# Substitutions in a nanobody directed at an archaeal PIN domain

The target is a PIN domain-containing protein from Archaea. Its binding site spans a helix, several strands and neighbouring loops.

Target sequence: METSYKVVLDTNFIMIPFQFGVDIKAELDRILGFRYELCIPESVLKELEGISKEKSKSGRAARASLEMKKDLTVIPGNGNADDALLALASKDTIICTNDKVLKEKIKRKGAPLIYLRQKKYLALD

Starting nanobody sequence: QVQLVESGGGLVQAEGSLRLSCLVSGDVPSNYIVGWYRQAPGKQREFVARILFDGSPDYADSVRGRFTISKDNSKKTLYLQMGSLQPEDTAVYYCRLTYGDIYWGQGTQVTVSS

The two are predicted to dock like this:
């Protein structure tokens, strides 16, 4: 197959390995089974950097998550993180998010999405 | 709940053809992955073919050009048309569907005699 798939993480999704101990790369490989490029929009990266400055559980997870940046492709995006993610959603670009509002918007576009189920594994919707 | 039932396996001579079917029961909305895997004795289960989100097929290199995957949404049935069969295609063939969870059928045996 020559079509290139992108899997794009929201801010909270990239923190999942450090919050819940779930290997998101292994889970994506398991559920998709085809080749993909793992990405984050610039706006998600900026949001993650902002969270990393907090003296909180989320701040610690964000700082740890920034070490994963070298394994991700940073892609251009406009507006806030949610707007950037929604704009990218398509049949060949799969958004990873647990945000109920964003999930509903992606579903209305008819695009696939991936979410964390039971704090244990990734699932396709 | 989703259930998958494979059929159409059997014994066939080398260079022969066989068509597998997988009946999908249950309610499966849009945006799912469905396909075929196989497992030969003593080997790991391996990918054979799948239908992607846009309806296009994707094949393992070992079967490209010989196998054709298709689906009939009105009959809720996935097909695998296998041509130019060789002894190394001998395996239990499994239907797989991913939506929420991963669902597997129980498999159908394909045996290709030399």

Numbering is sequential along each chain and follows no antibody scheme. The structures and binding effects described here, however plausible, are computed rather than measured.

Initially, the nanobody's CDR1 and CDR2 cover a hydrophobic patch formed by target Y5, L32, F34, I94, P112 and L124, while CDR3 reaches target R30, L124 and D125. Each mutant is made from, and compared with, the best design so far.

## N31M, L52F and G100I

Binder N31 hydrogen-bonds to target K91 and the G110 backbone, binder L52 rests against target Y5 and F34, and binder G100 shares a backbone hydrogen bond with target L124. Following N31M, L52F and G100I, predicted binding is greatly reduced. The mutant cannot be placed reliably, and no single substitution can be blamed. All three are dropped.

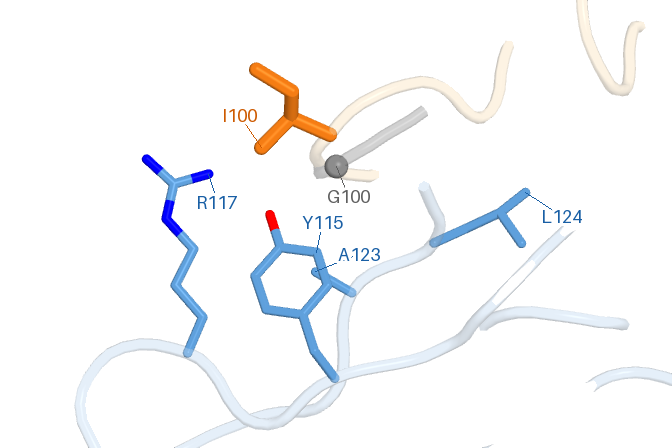
G100I overlaid on the earlier pose, with the old side chain gray, the new orange, and target Y115, R117, A123 and L124 blue. In every panel, a dashed line is a polar contact in that particular model; the text counts only contacts that most of the models share.

## G100R

G100R alone adds a long, charged side chain where the binder's backbone meets target L124. Compared with the starting design, it produces tighter predicted binding and is carried forward. The backbone bond persists, but the arginine lies near the like charge of target R117, so the contacts do not explain the gain.

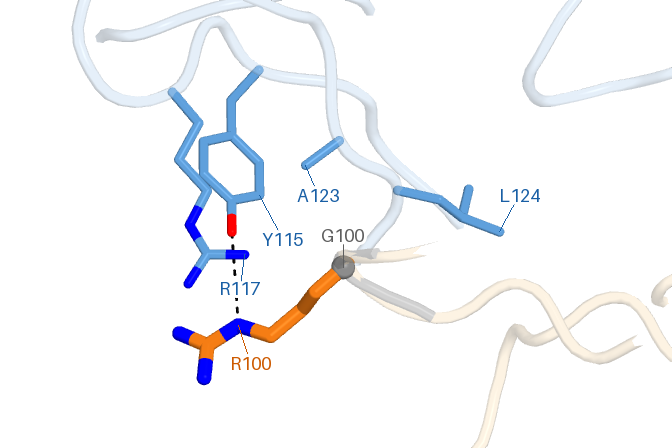
G100R with target Y115, R117, A123 and L124.

## D54T

Binder D54, in CDR2, only grazes target Y5 and K91. Predicted affinity after D54T is sharply reduced, and aspartate stays. The new residue's backbone hydrogen-bonds to target Y5, evidently without compensating. A negative charge near the lysine may matter even without close contact.

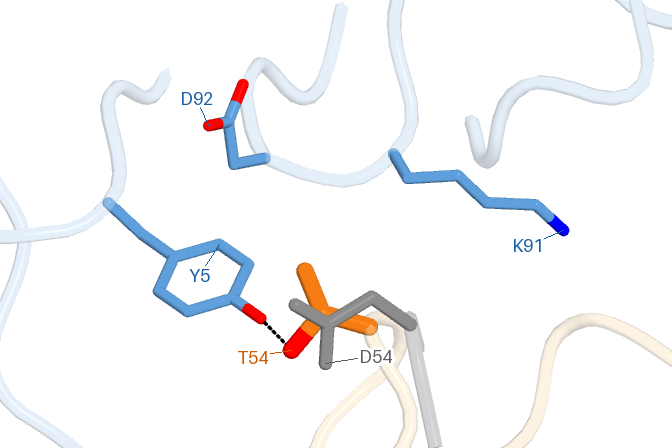
D54T with target Y5, K91 and D92.

## D101T

Binder D101 forms a salt bridge with target R117. The D101T mutant probably binds much worse, according to the prediction, and is discarded. No dependable pose emerges. Threonine cannot supply the charge pairing, which may be especially useful with binder R100 near the same target arginine.

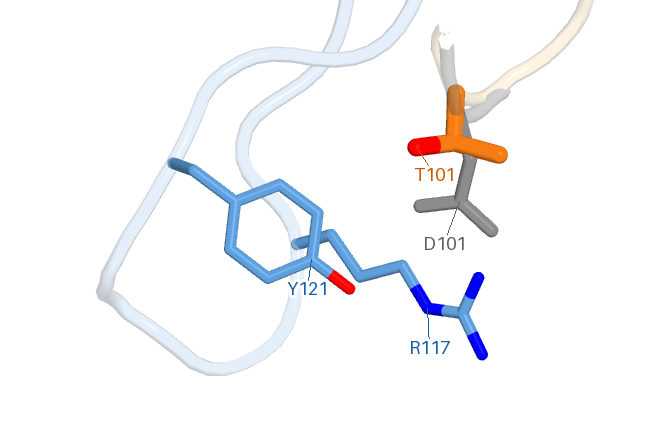
D101T with target R117 and Y121.

## R100M

Binder R100 bonds through its backbone to target L124 and sits close to target R117. The main point about R100M is that it greatly weakens the predicted interaction, so arginine is retained. The binding mode becomes uncertain. Removing like charges is evidently insufficient, and this position may disfavor a hydrophobic side chain.

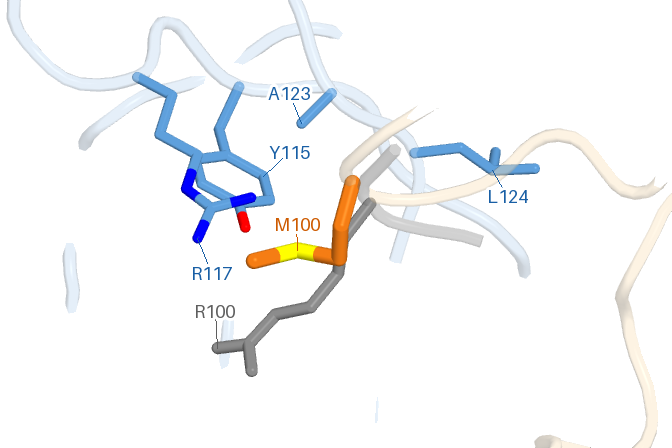
R100M overlaid on the earlier pose, with target Y115, R117, A123 and L124.

## N31D

Binder N31 hydrogen-bonds to target K91 and the backbones of G110 and A111, and lies against P112. Following N31D, predicted binding falls steeply, and the substitution is rejected. No pose is well supported. Aspartate resembles asparagine in shape but cannot donate hydrogen bonds to backbone carbonyls, and nearby target D125 may repel it.

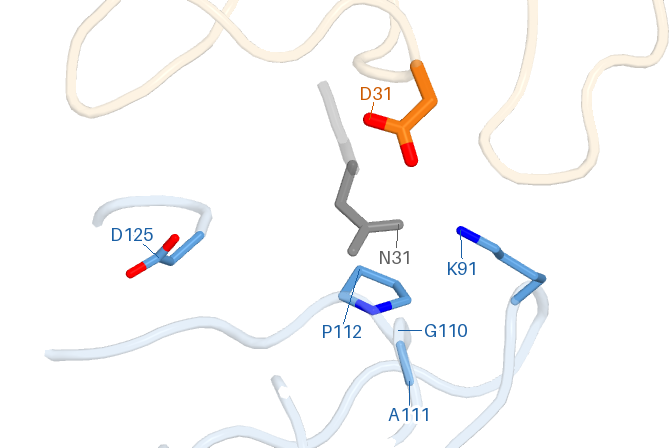
N31D overlaid on the earlier pose, with target K91, G110, A111, P112 and D125.

## D58H

Binder D58 is peripheral, brushing target M1 and F34. Compared with the best design so far, D58H produces far looser predicted binding and is not kept. The model finds no convincing placement, and such faint original contacts do not account for the loss.

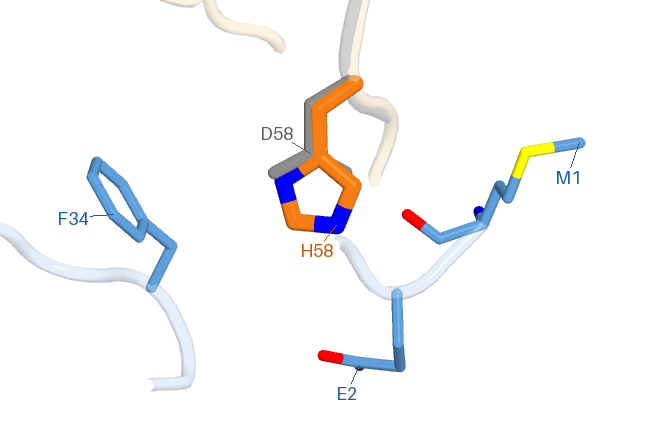
D58H overlaid on the earlier pose, with target M1, E2 and F34.

## T98D

Binder T98 lies against target L124. Computed affinity after T98D is much reduced, so threonine remains. The complex has no trustworthy pose. A plausible cause is the cost of stripping water from a carboxylate among target I31, L32 and L124.

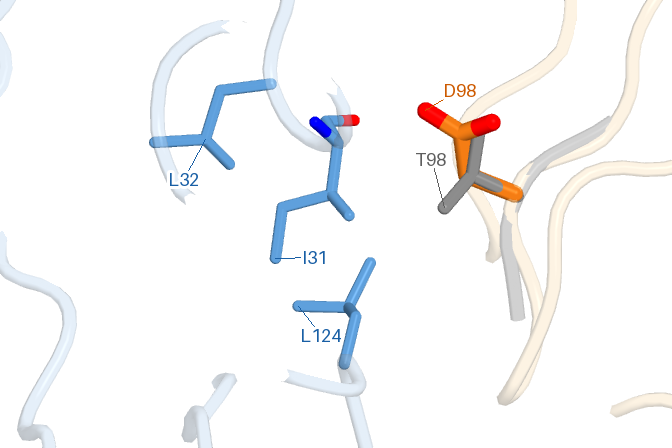
T98D overlaid on the earlier pose, with target I31, L32 and L124.

## Y99G

Binder Y99 rests on target D125 and hydrogen-bonds to it. The Y99G mutant probably binds better, as modelled, and becomes the best design so far. Binder G99 now makes a backbone-to-backbone hydrogen bond with target L124. Binder R100 settles against target R117, while binder T98 leaves target L124. Glycine's small size and flexibility may let CDR3 fit the target strand more closely.

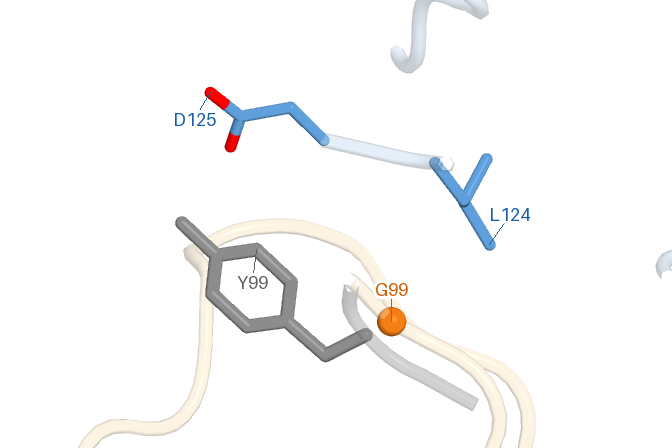
Y99G with target L124 and D125.

## N31S, I33F and G99K

Binder N31 contacts target K91, G110, P112 and D125, binder I33 nestles among target L32, F34 and L124, and binder G99 bonds to the target L124 backbone. Together, N31S, I33F and G99K severely weaken the predicted interaction and are abandoned. The pose is unresolved. Crowding at binder positions 33 or 99 is conceivable, but the effects cannot be separated.

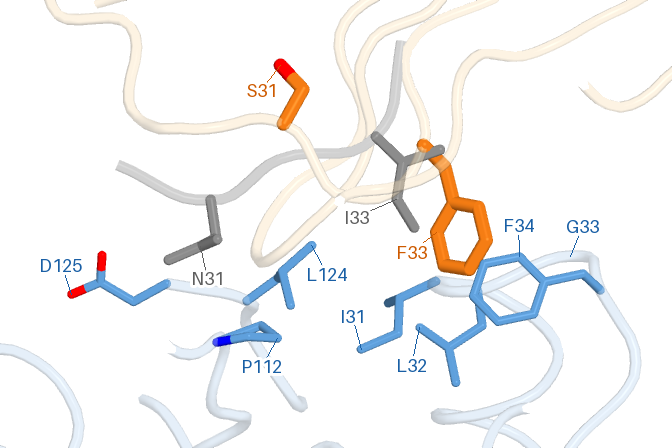
I33F and N31S overlaid on the earlier pose, with target I31, L32, G33, F34, P112, L124 and D125.

## D58R

Binder D58 now has only a glancing contact with target F34. Following D58R, predicted binding is reduced, and aspartate is kept. The arginine reaches target E2, but binder R50 loses its packing against target F34. A peripheral contact may be poor compensation for one on the hydrophobic patch.

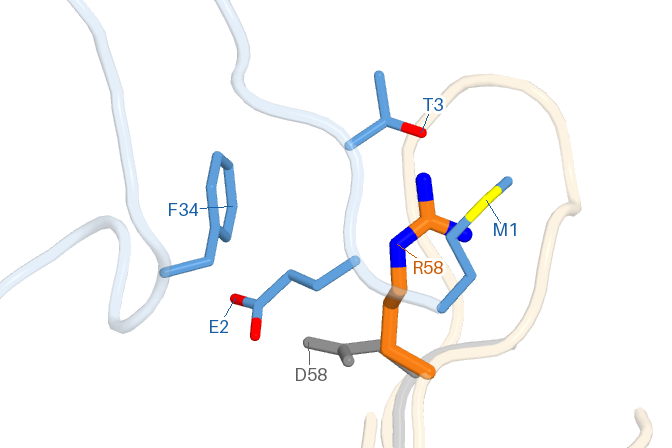
D58R with target M1, E2, T3 and F34.

## P29E

Binder P29 sits against target D125. Compared with the best design so far, P29E produces roughly equivalent predicted binding and is not adopted. Glutamate keeps the contact, while binder F53 loses touch with target K91. Tolerance of a like charge suggests that this position is fairly exposed to water.

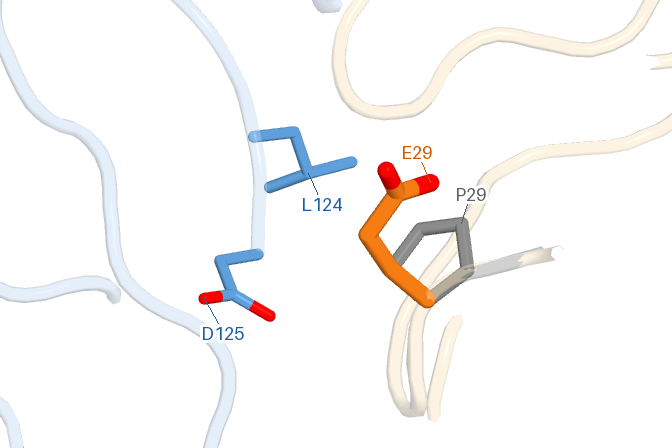
P29E with target L124 and D125.

## N31F, D58N and D101N

Binder N31 hydrogen-bonds to target K91 and G110, binder D58 skims target F34, and binder D101 now hydrogen-bonds to target Y121. Predicted affinity after N31F, D58N and D101N is greatly reduced, and none is retained. Binder F31 packs against the target's 110–112 loop, K91 and D125 without hydrogen bonds. Binder N58 makes no lasting contact, and binder N101 keeps the bond to target Y121. Lost hydrogen bonding or lost negative charge could each be responsible.

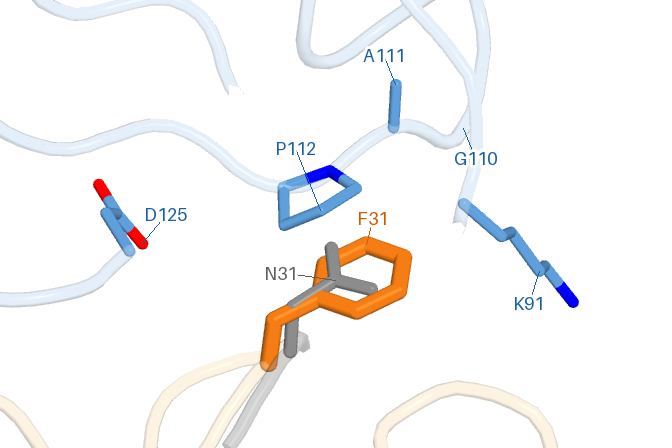
N31F with target K91, G110, A111, P112 and D125.

## I33L, D58Q and I102V

Binder I33 contacts target L32, F34 and L124, binder D58 grazes target F34, and binder I102 leans on target R30. The I33L, D58Q and I102V mutant is predicted to bind about equally and is set aside. Leucine and glutamine keep their predecessors' contacts, while valine shifts to target I31. Similar aliphatic side chains seem tolerated at binder positions 33 and 102, and charge appears dispensable at 58, although opposing effects could cancel.

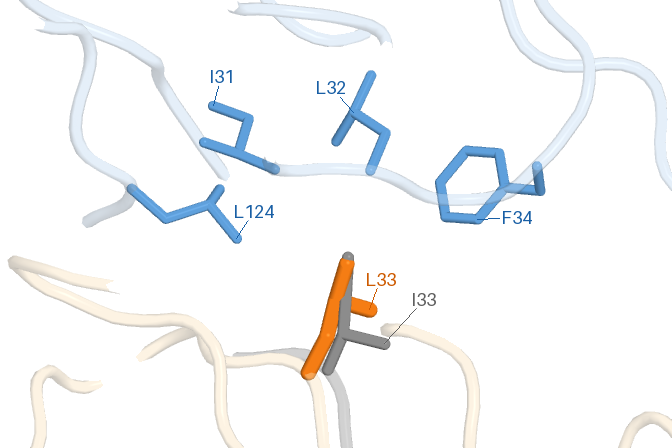
I33L with target I31, L32, F34 and L124.

## R100S

Binder R100 presses against target R117, bringing their positive charges together. The notable thing about R100S is that it strengthens the predicted interaction, and it is carried forward. The serine's backbone hydrogen-bonds to target R117. Serine probably relieves repulsion while staying polar, unlike methionine, although methionine was tried before Y99G altered the loop.

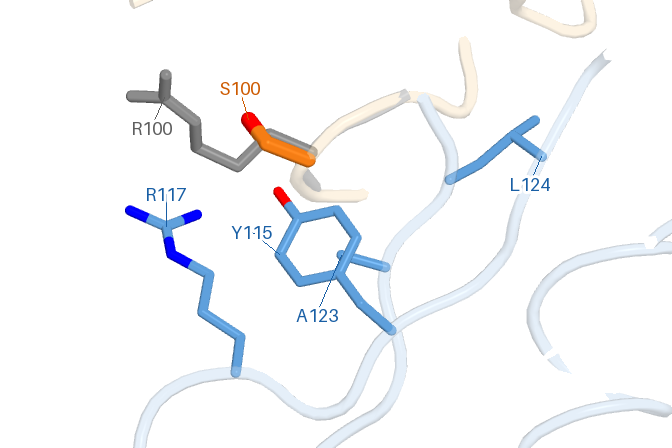
R100S with target Y115, R117, A123 and L124.

## N31H, L52I and T98S

Binder N31 hydrogen-bonds to target K91 and the A111 backbone, binder L52 contacts target M1, Y5 and F34, and binder T98 rests on target I31. Following N31H, L52I and T98S, predicted binding is enhanced, and all three are kept.

Binder H31 hydrogen-bonds to the backbones of target G110 and D125 and packs against A111 and P112. Binder I52 retains target Y5 and F34, and binder S98 bonds to the target I31 backbone. Binder D54 also gains a hydrogen bond to target Y5, though binder R50, F53 and I102 each give up some packing. Histidine combines a ring with hydrogen-bonding capacity, which may suit this loop, but no substitution can be credited individually.

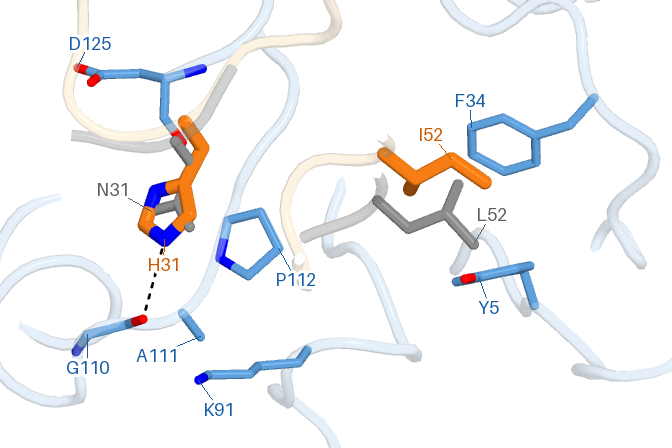
N31H and L52I with target Y5, F34, K91, G110, A111, P112 and D125.

## The resulting design

The best design overall carries N31H, L52I, T98S, Y99G and G100S. Its interface is modelled with confidence, and its predicted binding is far better than that of the starting nanobody.

Final nanobody sequence: QVQLVESGGGLVQAEGSLRLSCLVSGDVPSHYIVGWYRQAPGKQREFVARIIFDGSPDYADSVRGRFTISKDNSKKTLYLQMGSLQPEDTAVYYCRLSGSDIYWGQGTQVTVSS

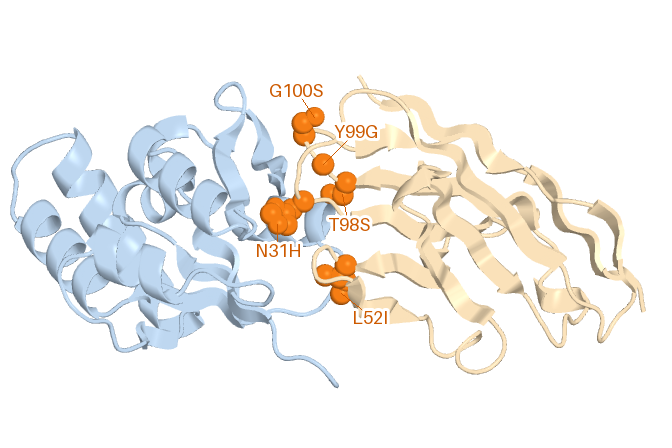
The final complex, with the target pale blue, the binder pale orange, and side chains that differ from the start as orange spheres.

## What the target asks of a binder

The predictions favor hydrophobic packing surrounded by hydrogen bonds to the target's backbone. Aliphatic side chains at binder positions 33 and 52, together with F53, cover the patch around target F34 and L124. Binder R50 and R96, never varied, bond to the backbones of target G33 and R30. At binder position 31, a hydrogen-bond donor such as histidine or asparagine appears to suit the target's 110–112 loop.

In CDR3, the favored pattern is a small hydroxyl-bearing residue at 98, glycine at 99 to meet the target L124 backbone, and serine at 100 beside target R117. Aspartate is best retained at binder positions 54 and 101, near target K91 and Y121 respectively.

The predictions argue against aspartate at binder positions 31 and 98, threonine at 54 and 101, methionine at 100, and histidine or arginine at 58. Even a position that scarcely touches this target cannot be assumed free to change.